The target was the toxin YoeB from Nitrospirota, or possibly one domain of it. The site addressed by the antibody Fv spanned a helical stretch near the N-terminus and the neighbouring strands and loops, mixing hydrophobic and charged side chains.

Target: MTEICTTATFDELFLKLPKKIQAKTEEKTRLFRENHFNPILRTEKLHPRGHDVWSFRVDVHYRIVFKFTGKDTVEFRFVGHYNQIYDYNIFRE

Starting Fv: VH: QVQLQQSGAELVRPGTSVKVSCKASGYTFTDYLMQWIKQRPGQGLEWIGVINPYNGKIDYNANFKGKATLTADKSSSIVYMQLSSLTSDDSAVYFCARVYIVLGEKKSYWGQGTTLTVSS VL: DVVMTQTPLSLPVSLGDQASISCSSSQSLLLSNGYTLLHWYLQKPGQSPKLLIYKVSNRASGVPDRFSGSGSGTYFTLKISRVEAEDLGVYFCSQSDLYTATFGGGTKLEIK

Predicted complex (target, then binder):
């Protein structure tokens, strides 16, 4: 089981999502907890790859961006439309 | 491990100001909101306000506007709370806390508390 | 502003009793996103509060299953099926939204 922490920025973004997308996010987060590499999630490492920052799909347009903080621990940094990902400081150490 | 370490007890006179600190460690300071809570002796908890250390955004309980001022120092990972125009009603234990839970893990983190005594 | 009201203020019990603590709000705590951010804390003497129940009915890590939470809208309940000595202290309900929070006045669970 993957342990999830959410940042203040993630929480703000999540609460502003449309209700339908919030529901999808909950569903995909449940799958993520069981297996963060579940094929449905299309989990992938973001470029530049040296930062070890990853994303997975909520749906065709929406993503969660996260970083591993331990073997099975992660920090969710962003949720939103994929074209807004880099508006946020997702690569910070 | 997440730790919130608060400054020590304060004994002050009415009409003065005091600044209480809360040093965060074990996590990325700017990623999480920090709240302050007041507890008078033998009484309940009263939310003072919250600061987002990333962007400095603050929301105050209306009862504490003009009384409390929250600031954050990103370089030292410290949140400060200044209380002004002190009266005996300000005598309490003050906690910093990381307690907002929306989607993530089932945890809250509280500082050890700072006792403020306002004595004439 | 949301006002949280707890009852009773003091709840004397014998060890092994069932205990029930109520928390009501001046307005519905159901957020537009479907969440109800209503939480319960226990503060033991000389300690900081510790999370027991989050989002109405979910037990925090390490919390025994004798603790349960329920409710919706404006009325919420914390139940302890069999009180143990380690359960004594002051219980607080709390509500929050993104940037604000309020607490109930507390309920002291004590031996009669």
């Amino acid at each position: 089981m993957t342990e999830i922490c959410t940042t203040a920025t993630f929480d703000e973004l999540f609460l502003k999502l449309p209700k339908k997308i919030q529901a999808k996010t909950e569903e995909k987060t449940r799958l993520f907890r069981e297996n963060h590499f579940n094929p449905i999630l299309r989990t992938e490492k973001l470029h530049p790859r040296g930062h070890d920052v990853w994303s997975f799909r909520v749906d065709v347009h929406y993503r969660i961006v996260f970083k591993f903080t331990g073997k099975d621990t992660v920090e969710f940094r962003f949720v939103g439309h994929y074209n807004q990902i880099y508006d946020y400081n997702i690569f910070r150490e | 491990q997440v730790q919130l370490q608060q400054s020590g007890a304060e004994l002050v006179r009415p009409g003065t100001s005091v600044k209480v600190s809360c040093k965060a460690s074990g996590y990325t300071f700017t990623d999480y909101l920090m709240q302050w809570i007041k507890q008078r002796p033998g009484q309940g908890l009263e939310w003072i306000g919250v600061i987002n250390p990333y962007n400095g955004k603050i929301d105050y309980n209306a009862n504490f506007k003009g009384k409390a001022t929250l600031t954050a120092d990103k370089s030292s990972s410290i949140v400060y709370m200044q209380l002004s125009s002190l009266t005996s009603d300000d005598s309490a234990v003050y906690f910093c806390a990381r307690v907002y839970i929306v989607l993530g893990e089932k945890k809250s983190y509280w500082g050890q508390g700072t006792t403020l005594t306002v004595s004439s | 502003d949301v006002v949280m009201t707890q009852t009773p203020l003091s709840l004397p019990v014998s060890l092994g009793d069932q205990a029930s603590i109520s928390c009501s709000s001046s307005q519905s705590l159901l957020l537009s996103n479907g969440y109800t951010l209503l939480h319960w804390y226990l503060q033991k003497p000389g300690q900081s509060p510790k999370l027991l129940i989050y989002k109405v009915s979910n037990r925090a890590s390490g919390v025994p299953d004798r603790f349960s939470g329920s409710g919706s809208g404006t009325y919420f309940t914390l139940k302890i099926s069999r009180v143990e000595a380690e359960d004594l202290g002051v219980y607080f309900c709390s509500q929050s939204d993104l940037y604000t929070a309020t607490f109930g006045g507390g309920t002291k669970l004590e031996i009669k």

All structures and binding effects here came from calculation, not experiment. H: and L: mark the antibody's heavy and light chains, each numbered sequentially, and unprefixed residues belong to the target. Each mutant was built on and compared with the reference, the best design up to that point.

The first mutant carried L:Ser32→Arg and L:Asn33→Gly in CDR-L1, where the serine had made a backbone hydrogen bond with Lys19 and the asparagine had rested against Gln22. The pair was predicted to be tolerated, with about the same rank, and the reference stayed. The arginine bonded to the Lys16 backbone, the glycine only grazed Lys19 and Gln22, and L:Leu98 lost Leu15. Gains and losses may have cancelled.

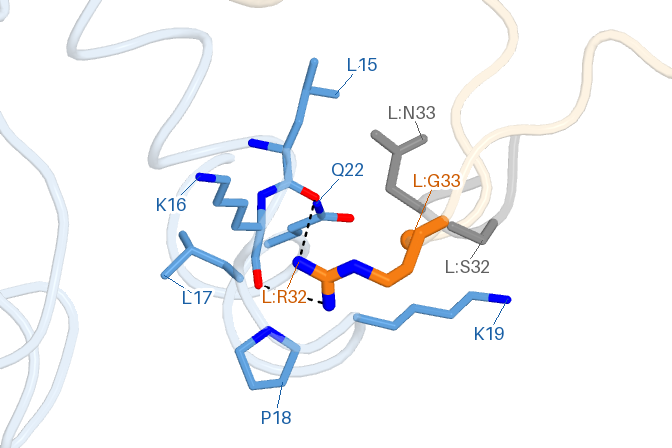
L:Ser32→Arg and L:Asn33→Gly near Lys16, Lys19 and Gln22, with old side chains gray, new ones orange and target residues blue. Each close-up shows one of several predicted models, with close polar atoms joined by dashes; some don't hold up in repeat predictions, and the text doesn't count them.

Next came H:Leu103→Val with L:Ser32→Val. The CDR-H3 leucine had lain against Phe10 and Phe14, and the serine beside Lys19. This mutant ranked worse. It could not be placed reliably on the target, so its contacts were unknown, though valine may have been too short to reach the aromatic rings.

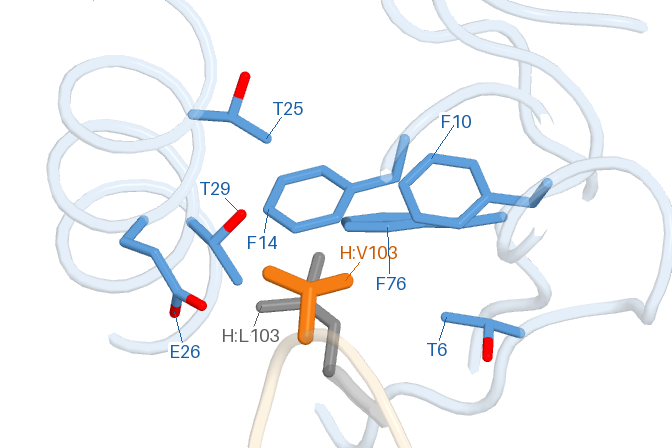
H:Leu103→Val near Phe10, Phe14 and Phe76.

H:Leu33→Tyr, H:Lys57→Ile and L:Tyr35→His went in together. The leucine had touched Ala8, the lysine had no lasting contact, and the CDR-L1 tyrosine had leaned on Phe14 and Glu26, hydrogen-bonding to the latter. Predicted affinity was lower. No dependable binding mode emerged, leaving crowding at Ala8 and a shorter reach toward Glu26 as guesses.

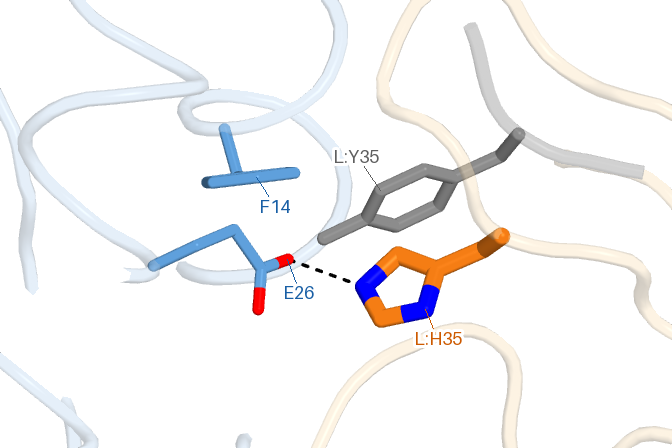
L:Tyr35→His beside Phe14 and Glu26.

H:Gly104→Asp and L:Leu98→Ile replaced a CDR-H3 glycine that had brushed Ile4 and Arg33 and a CDR-L3 leucine that had covered Glu12 and Leu15. The predicted effect was negative, and the pose was uncertain. The loop may have needed glycine's flexibility, or isoleucine's branching may have fitted the helix poorly.

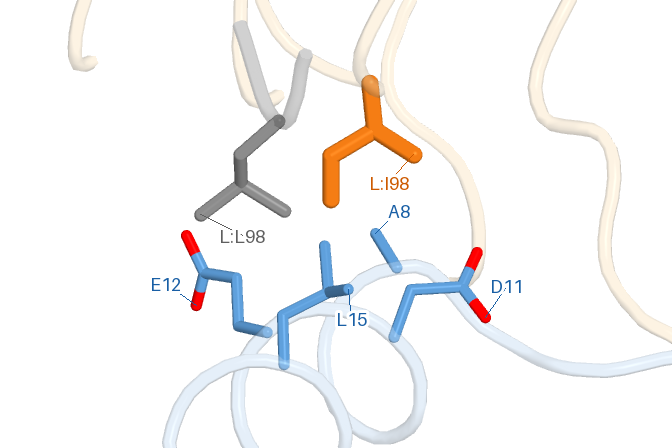
L:Leu98→Ile near Glu12 and Leu15, overlaid on the reference pose.

Another mutant combined H:Tyr100→Arg, H:Gly104→Asn and L:Tyr35→Asp. The old residues had contacted Asp11, the edge of Ile4 and Arg33, and Phe14 and Glu26, respectively. It was expected to be a weaker binder. Its placement was unresolved, but an aspartate facing Glu26 would plausibly have been repelled.

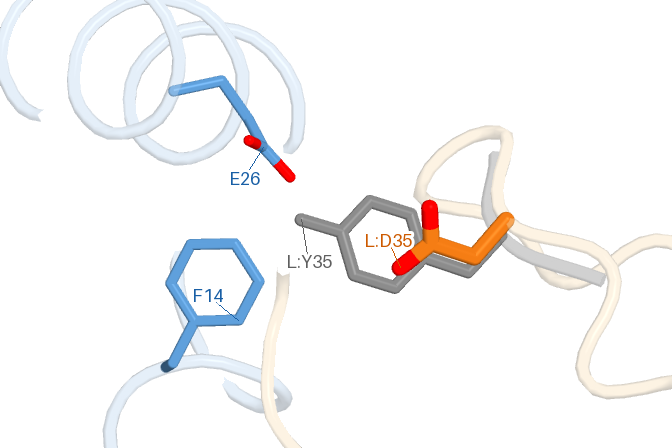
L:Tyr35→Asp near Phe14 and Glu26, overlaid on the reference pose.

In CDR-L3, L:Leu98→Phe and L:Tyr99→Glu altered the leucine over Glu12 and Leu15 and the tyrosine that had hydrogen-bonded to Glu12. These swaps were predicted to be damaging. With no trustworthy structure, I could only suspect that the bulkier ring, or an acid next to Glu12, was responsible.

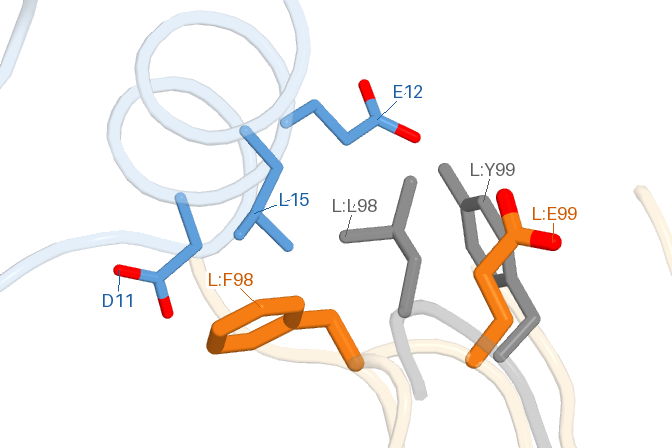
L:Leu98→Phe and L:Tyr99→Glu near Asp11, Glu12 and Leu15, overlaid on the reference pose.

H:Tyr32→His was paired with L:Ser32→Trp. The CDR-H1 tyrosine had lain along Thr6 and Thr7 and hydrogen-bonded to Glu75, while the serine had bonded with Lys19. The mutant ranked worse, so the starting design remained the reference. The pose was again doubtful, and histidine may have fallen short of Glu75.

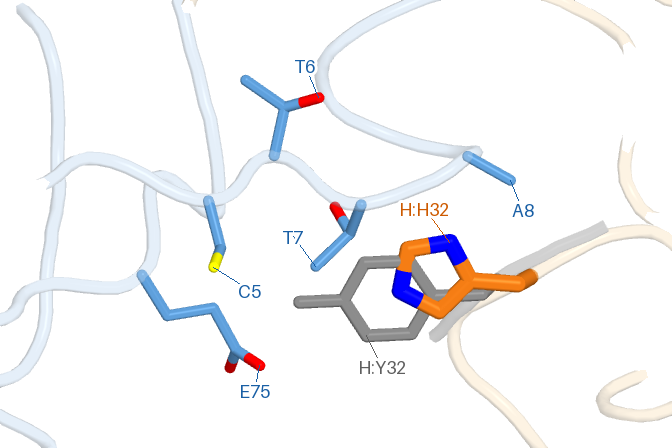
H:Tyr32→His near Thr6, Thr7 and Glu75.

H:Tyr100→Gln and H:Lys106→Asn both lay in CDR-H3, where the tyrosine had pressed on Asp11 and the lysine had found no regular partner. Predicted affinity was far higher, and this became the reference. H:Asn106 sat against Cys5 and hydrogen-bonded to the Thr6 backbone, while H:Gln100 only skimmed Asp11. H:Asp31 gained a salt bridge to Arg77, H:Tyr54 reached Arg92 and L:Leu98 reached Asp11, although H:Tyr32 lost Thr6. The short amide probably suited the exposed strand edge, but neither swap was tested alone.

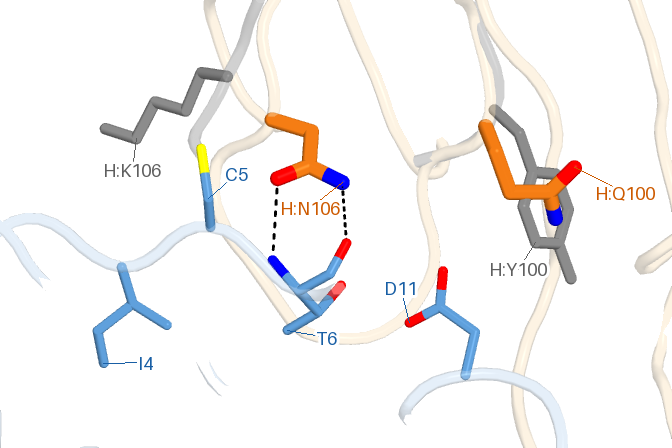
H:Lys106→Asn and H:Tyr100→Gln near Cys5, Thr6 and Asp11, with the old binder overlaid on the new pose.

H:Tyr54→Ala, H:Asn55→Lys and L:Tyr35→Arg followed. In CDR-H2, the tyrosine had touched Arg92 and the asparagine nothing consistently, while L:Tyr35 still met Phe14 and Glu26. The combination was predicted to be advantageous and was carried forward. H:Lys55 formed a salt bridge with Glu12, and L:Arg35 formed one with Glu26 while keeping Phe14. H:Gln100 gained a bond to the Thr6 backbone. Matching the helix's acids with positive charges likely outweighed losing the position 54 contact and the bridge from H:Asp31 to Arg77.

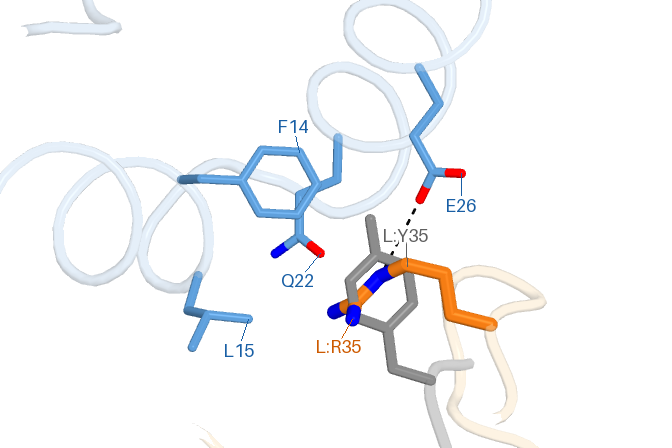
L:Tyr35→Arg among Phe14, Gln22 and Glu26.

H:Gly104→Glu and L:Arg35→Asn changed the glycine, now lightly touching Ile4 and Thr6, and the arginine paired with Glu26. This mutant ranked far worse. The glutamate did contact Ile4 and Thr29 and bridge to Arg33, but the asparagine kept only a hydrogen bond to Glu26, and H:Gln100 lost its Thr6 bond. The new salt bridge apparently could not make up for less coverage of the helix and possible strain in CDR-H3.

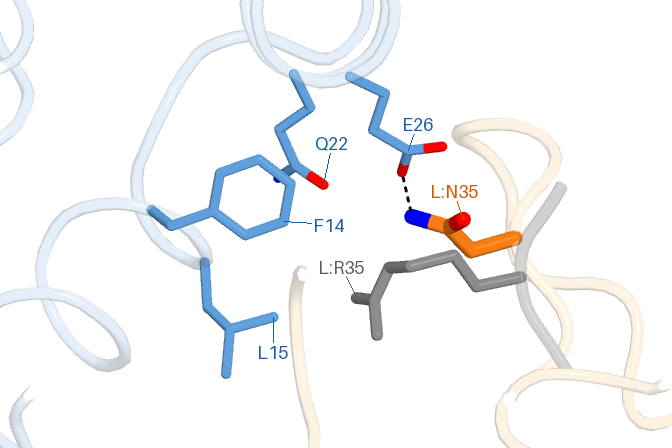
L:Arg35→Asn near Phe14 and Glu26.

Then came H:Asp31→Gln, H:Gly104→Met and L:Tyr99→Arg. The CDR-H1 aspartate had touched Thr7, made a backbone bond with Ala8 and bridged to Arg92, despite lying near the like-charged Glu75. The glycine had skirted Ile4 and Thr6, and the tyrosine had held Glu12. The predicted effect was negative. Glutamine kept Thr7 and Ala8 and touched Arg77 but made no salt bridge, methionine met Ile4 and Thr29, and arginine found no stable partner. H:Gln100 also lost Thr6. Giving up the Arg92 and Glu12 interactions probably cost more than the new packing returned.

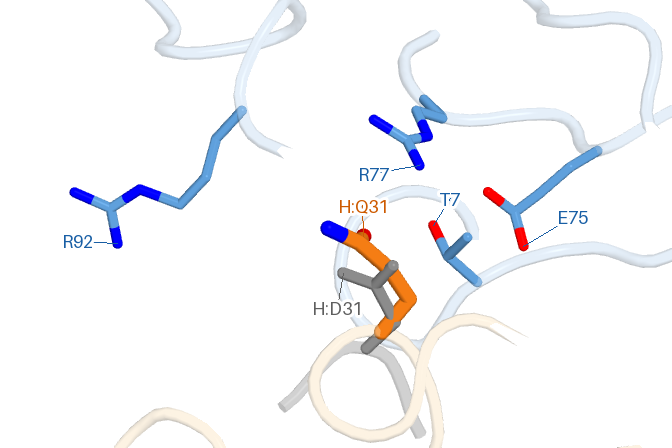
H:Asp31→Gln near Thr7, Glu75, Arg77 and Arg92.

H:Asn106→Tyr and L:Asn33→Tyr replaced two amides. In this reference the first had only grazed Ile4, and the second had nestled against Gln22 with a hydrogen bond. A much weaker binder was expected. H:Tyr106 made no persistent contact, L:Tyr33 shifted to Lys19 and Ala23, bonding to the Lys19 backbone, and H:Gln100 lost a hydrogen bond to Asp11. Several contacts appeared elsewhere, including H:Asp31 with Arg77, so the contacts did not explain the size of the drop.

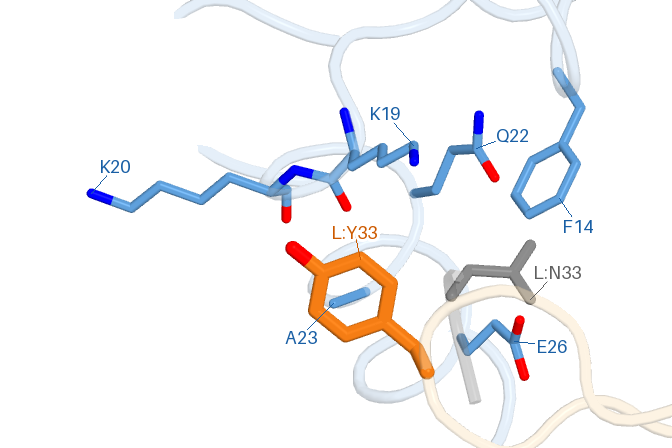
L:Asn33→Tyr near Lys19, Gln22 and Ala23.

H:Ala54→Leu came with L:Arg35→Tyr, a return to the starting residue. The alanine had no lasting contact, whereas the arginine had covered Phe14 and bridged to Glu26. The mutant ranked better and took over as the reference. The leucine just reached Thr9 and Arg92, the tyrosine rested on Glu26, and H:Gln100 lost its Thr6 bond. These contacts offered little explanation, but the Glu26 salt bridge was evidently dispensable in this combination.

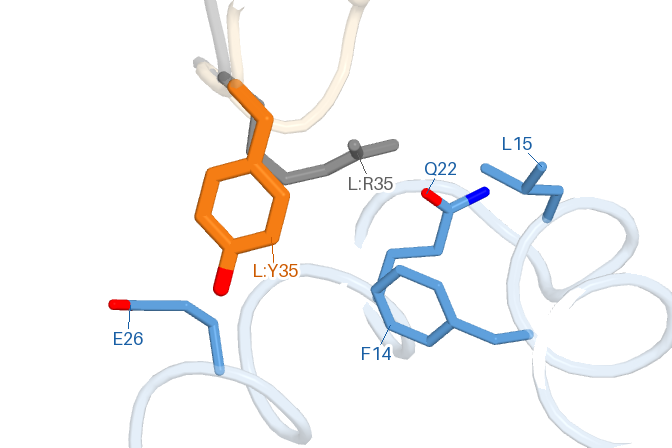
L:Arg35→Tyr near Phe14 and Glu26.

H:Asp31→Ala and L:Tyr35→Ser shortened the aspartate, by now bridging both Arg77 and Arg92, and the tyrosine lying on Glu26. Predicted affinity was lower. Alanine kept Thr7 and the Ala8 backbone bond but neither salt bridge, serine only hydrogen-bonded to Glu26, and H:Gln100 lost its Asp11 bond. Lost charge pairing and reduced packing may both have contributed.

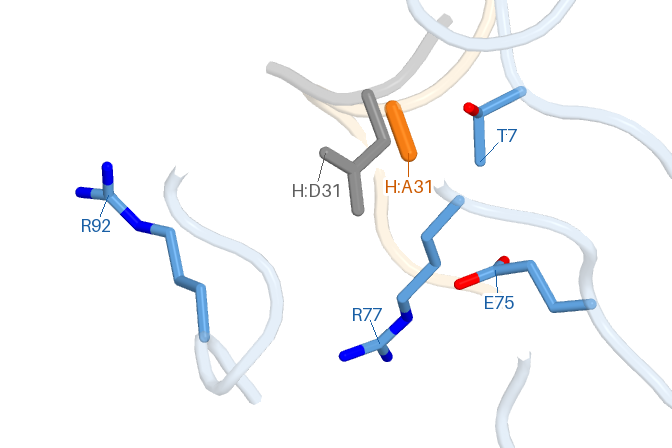
H:Asp31→Ala near Thr7, Arg77 and Arg92.

H:Val99→Ser, H:Asn106→Gln and L:Leu31→Ser were combined. Only the asparagine had steadily engaged the target, at Cys5 and the Thr6 backbone. The swaps were predicted to be strongly damaging. None of the new residues held a contact, and H:Leu103 lost a backbone hydrogen bond with Arg33. Glutamine's extra methylene may have misplaced the amide, though the serines could also have removed support for the loops.

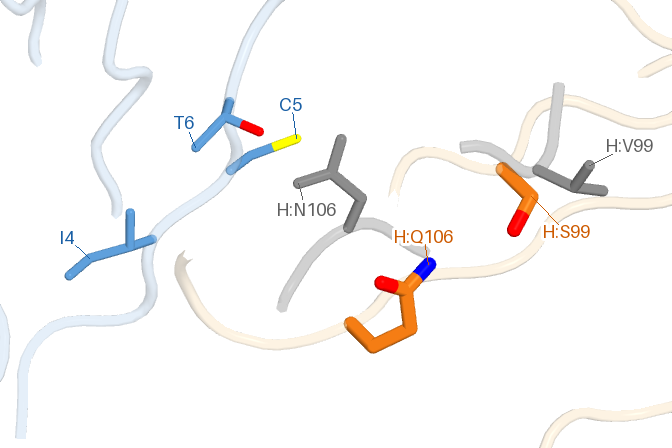
H:Asn106→Gln and H:Val99→Ser near Ile4, Cys5 and Thr6.

H:Val102→Ile, H:Leu103→His and H:Lys107→Phe all fell in CDR-H3. The valine had sat against Asp11, Phe14 and Leu15, the leucine against Phe10 and Phe76 with its backbone bonded to Arg33, and the lysine had paired with Glu3. The mutant ranked far worse. No credible pose was found, but a polar ring among the phenylalanines and the loss of a charge pair were plausible causes.

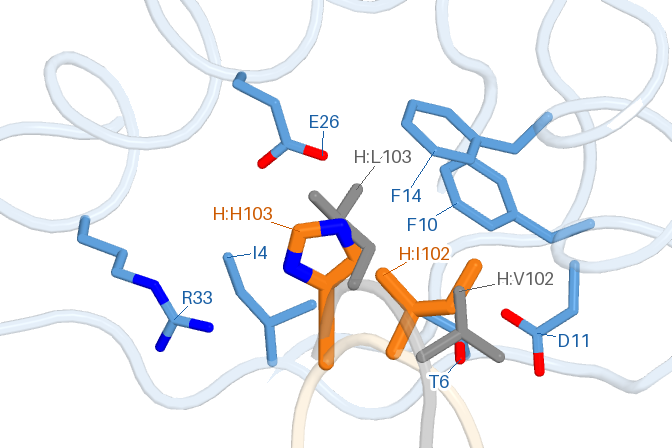
H:Leu103→His and H:Val102→Ile near Phe10, Asp11 and Phe14.

The best design overall was therefore the reference that gained H:Leu54. It differed from the start by H:Tyr54→Leu, H:Asn55→Lys, H:Tyr100→Gln and H:Lys106→Asn, ranked far better, and had a confidently predicted interface.

Final Fv: VH: QVQLQQSGAELVRPGTSVKVSCKASGYTFTDYLMQWIKQRPGQGLEWIGVINPLKGKIDYNANFKGKATLTADKSSSIVYMQLSSLTSDDSAVYFCARVQIVLGENKSYWGQGTTLTVSS VL: DVVMTQTPLSLPVSLGDQASISCSSSQSLLLSNGYTLLHWYLQKPGQSPKLLIYKVSNRASGVPDRFSGSGSGTYFTLKISRVEAEDLGVYFCSQSDLYTATFGGGTKLEIK

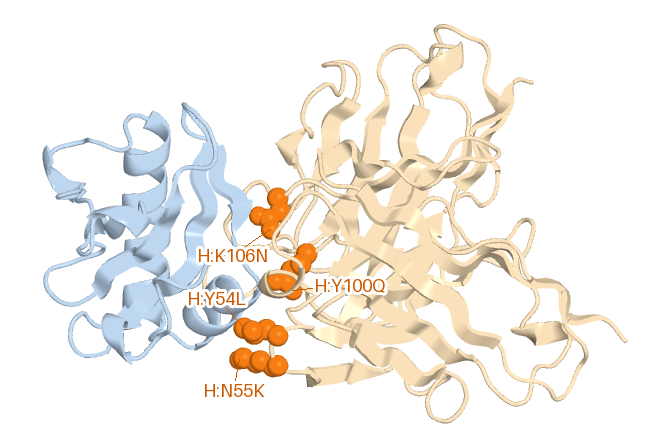
The final complex, with the target pale blue, the binder pale orange and side chains that differ from the start as orange spheres.

For this target, the predictions favored an interface centred on CDR-H3. Aliphatic H:Val102 and H:Leu103 covered Phe10, Phe14, Leu15 and Phe76, amides at H:Gln100 and H:Asn106 bonded to Asp11 and the Thr6 backbone, and H:Glu105 paired backbone to backbone with Ile4. Around this core they favored opposite charges: H:Asp31 at Arg77 and Arg92, H:Lys55 at Glu12, H:Glu105 at Arg33 and H:Lys107 at Glu3. Tyrosines at H:32 and L:99 supplied hydrogen bonds to Glu75 and Glu12, L:Leu98 covered the helix at Leu15, and L:35 did best with a long side chain, tyrosine or arginine, at Glu26.

The predictions disfavored any side chain tried at H:104, residues larger than asparagine at H:106, replacing H:Leu103 or L:Leu98, neutralizing H:Asp31, shortening L:35, and acids facing Glu12 or Glu26. Because every mutant carried several swaps, these preferences remained inferences from combinations.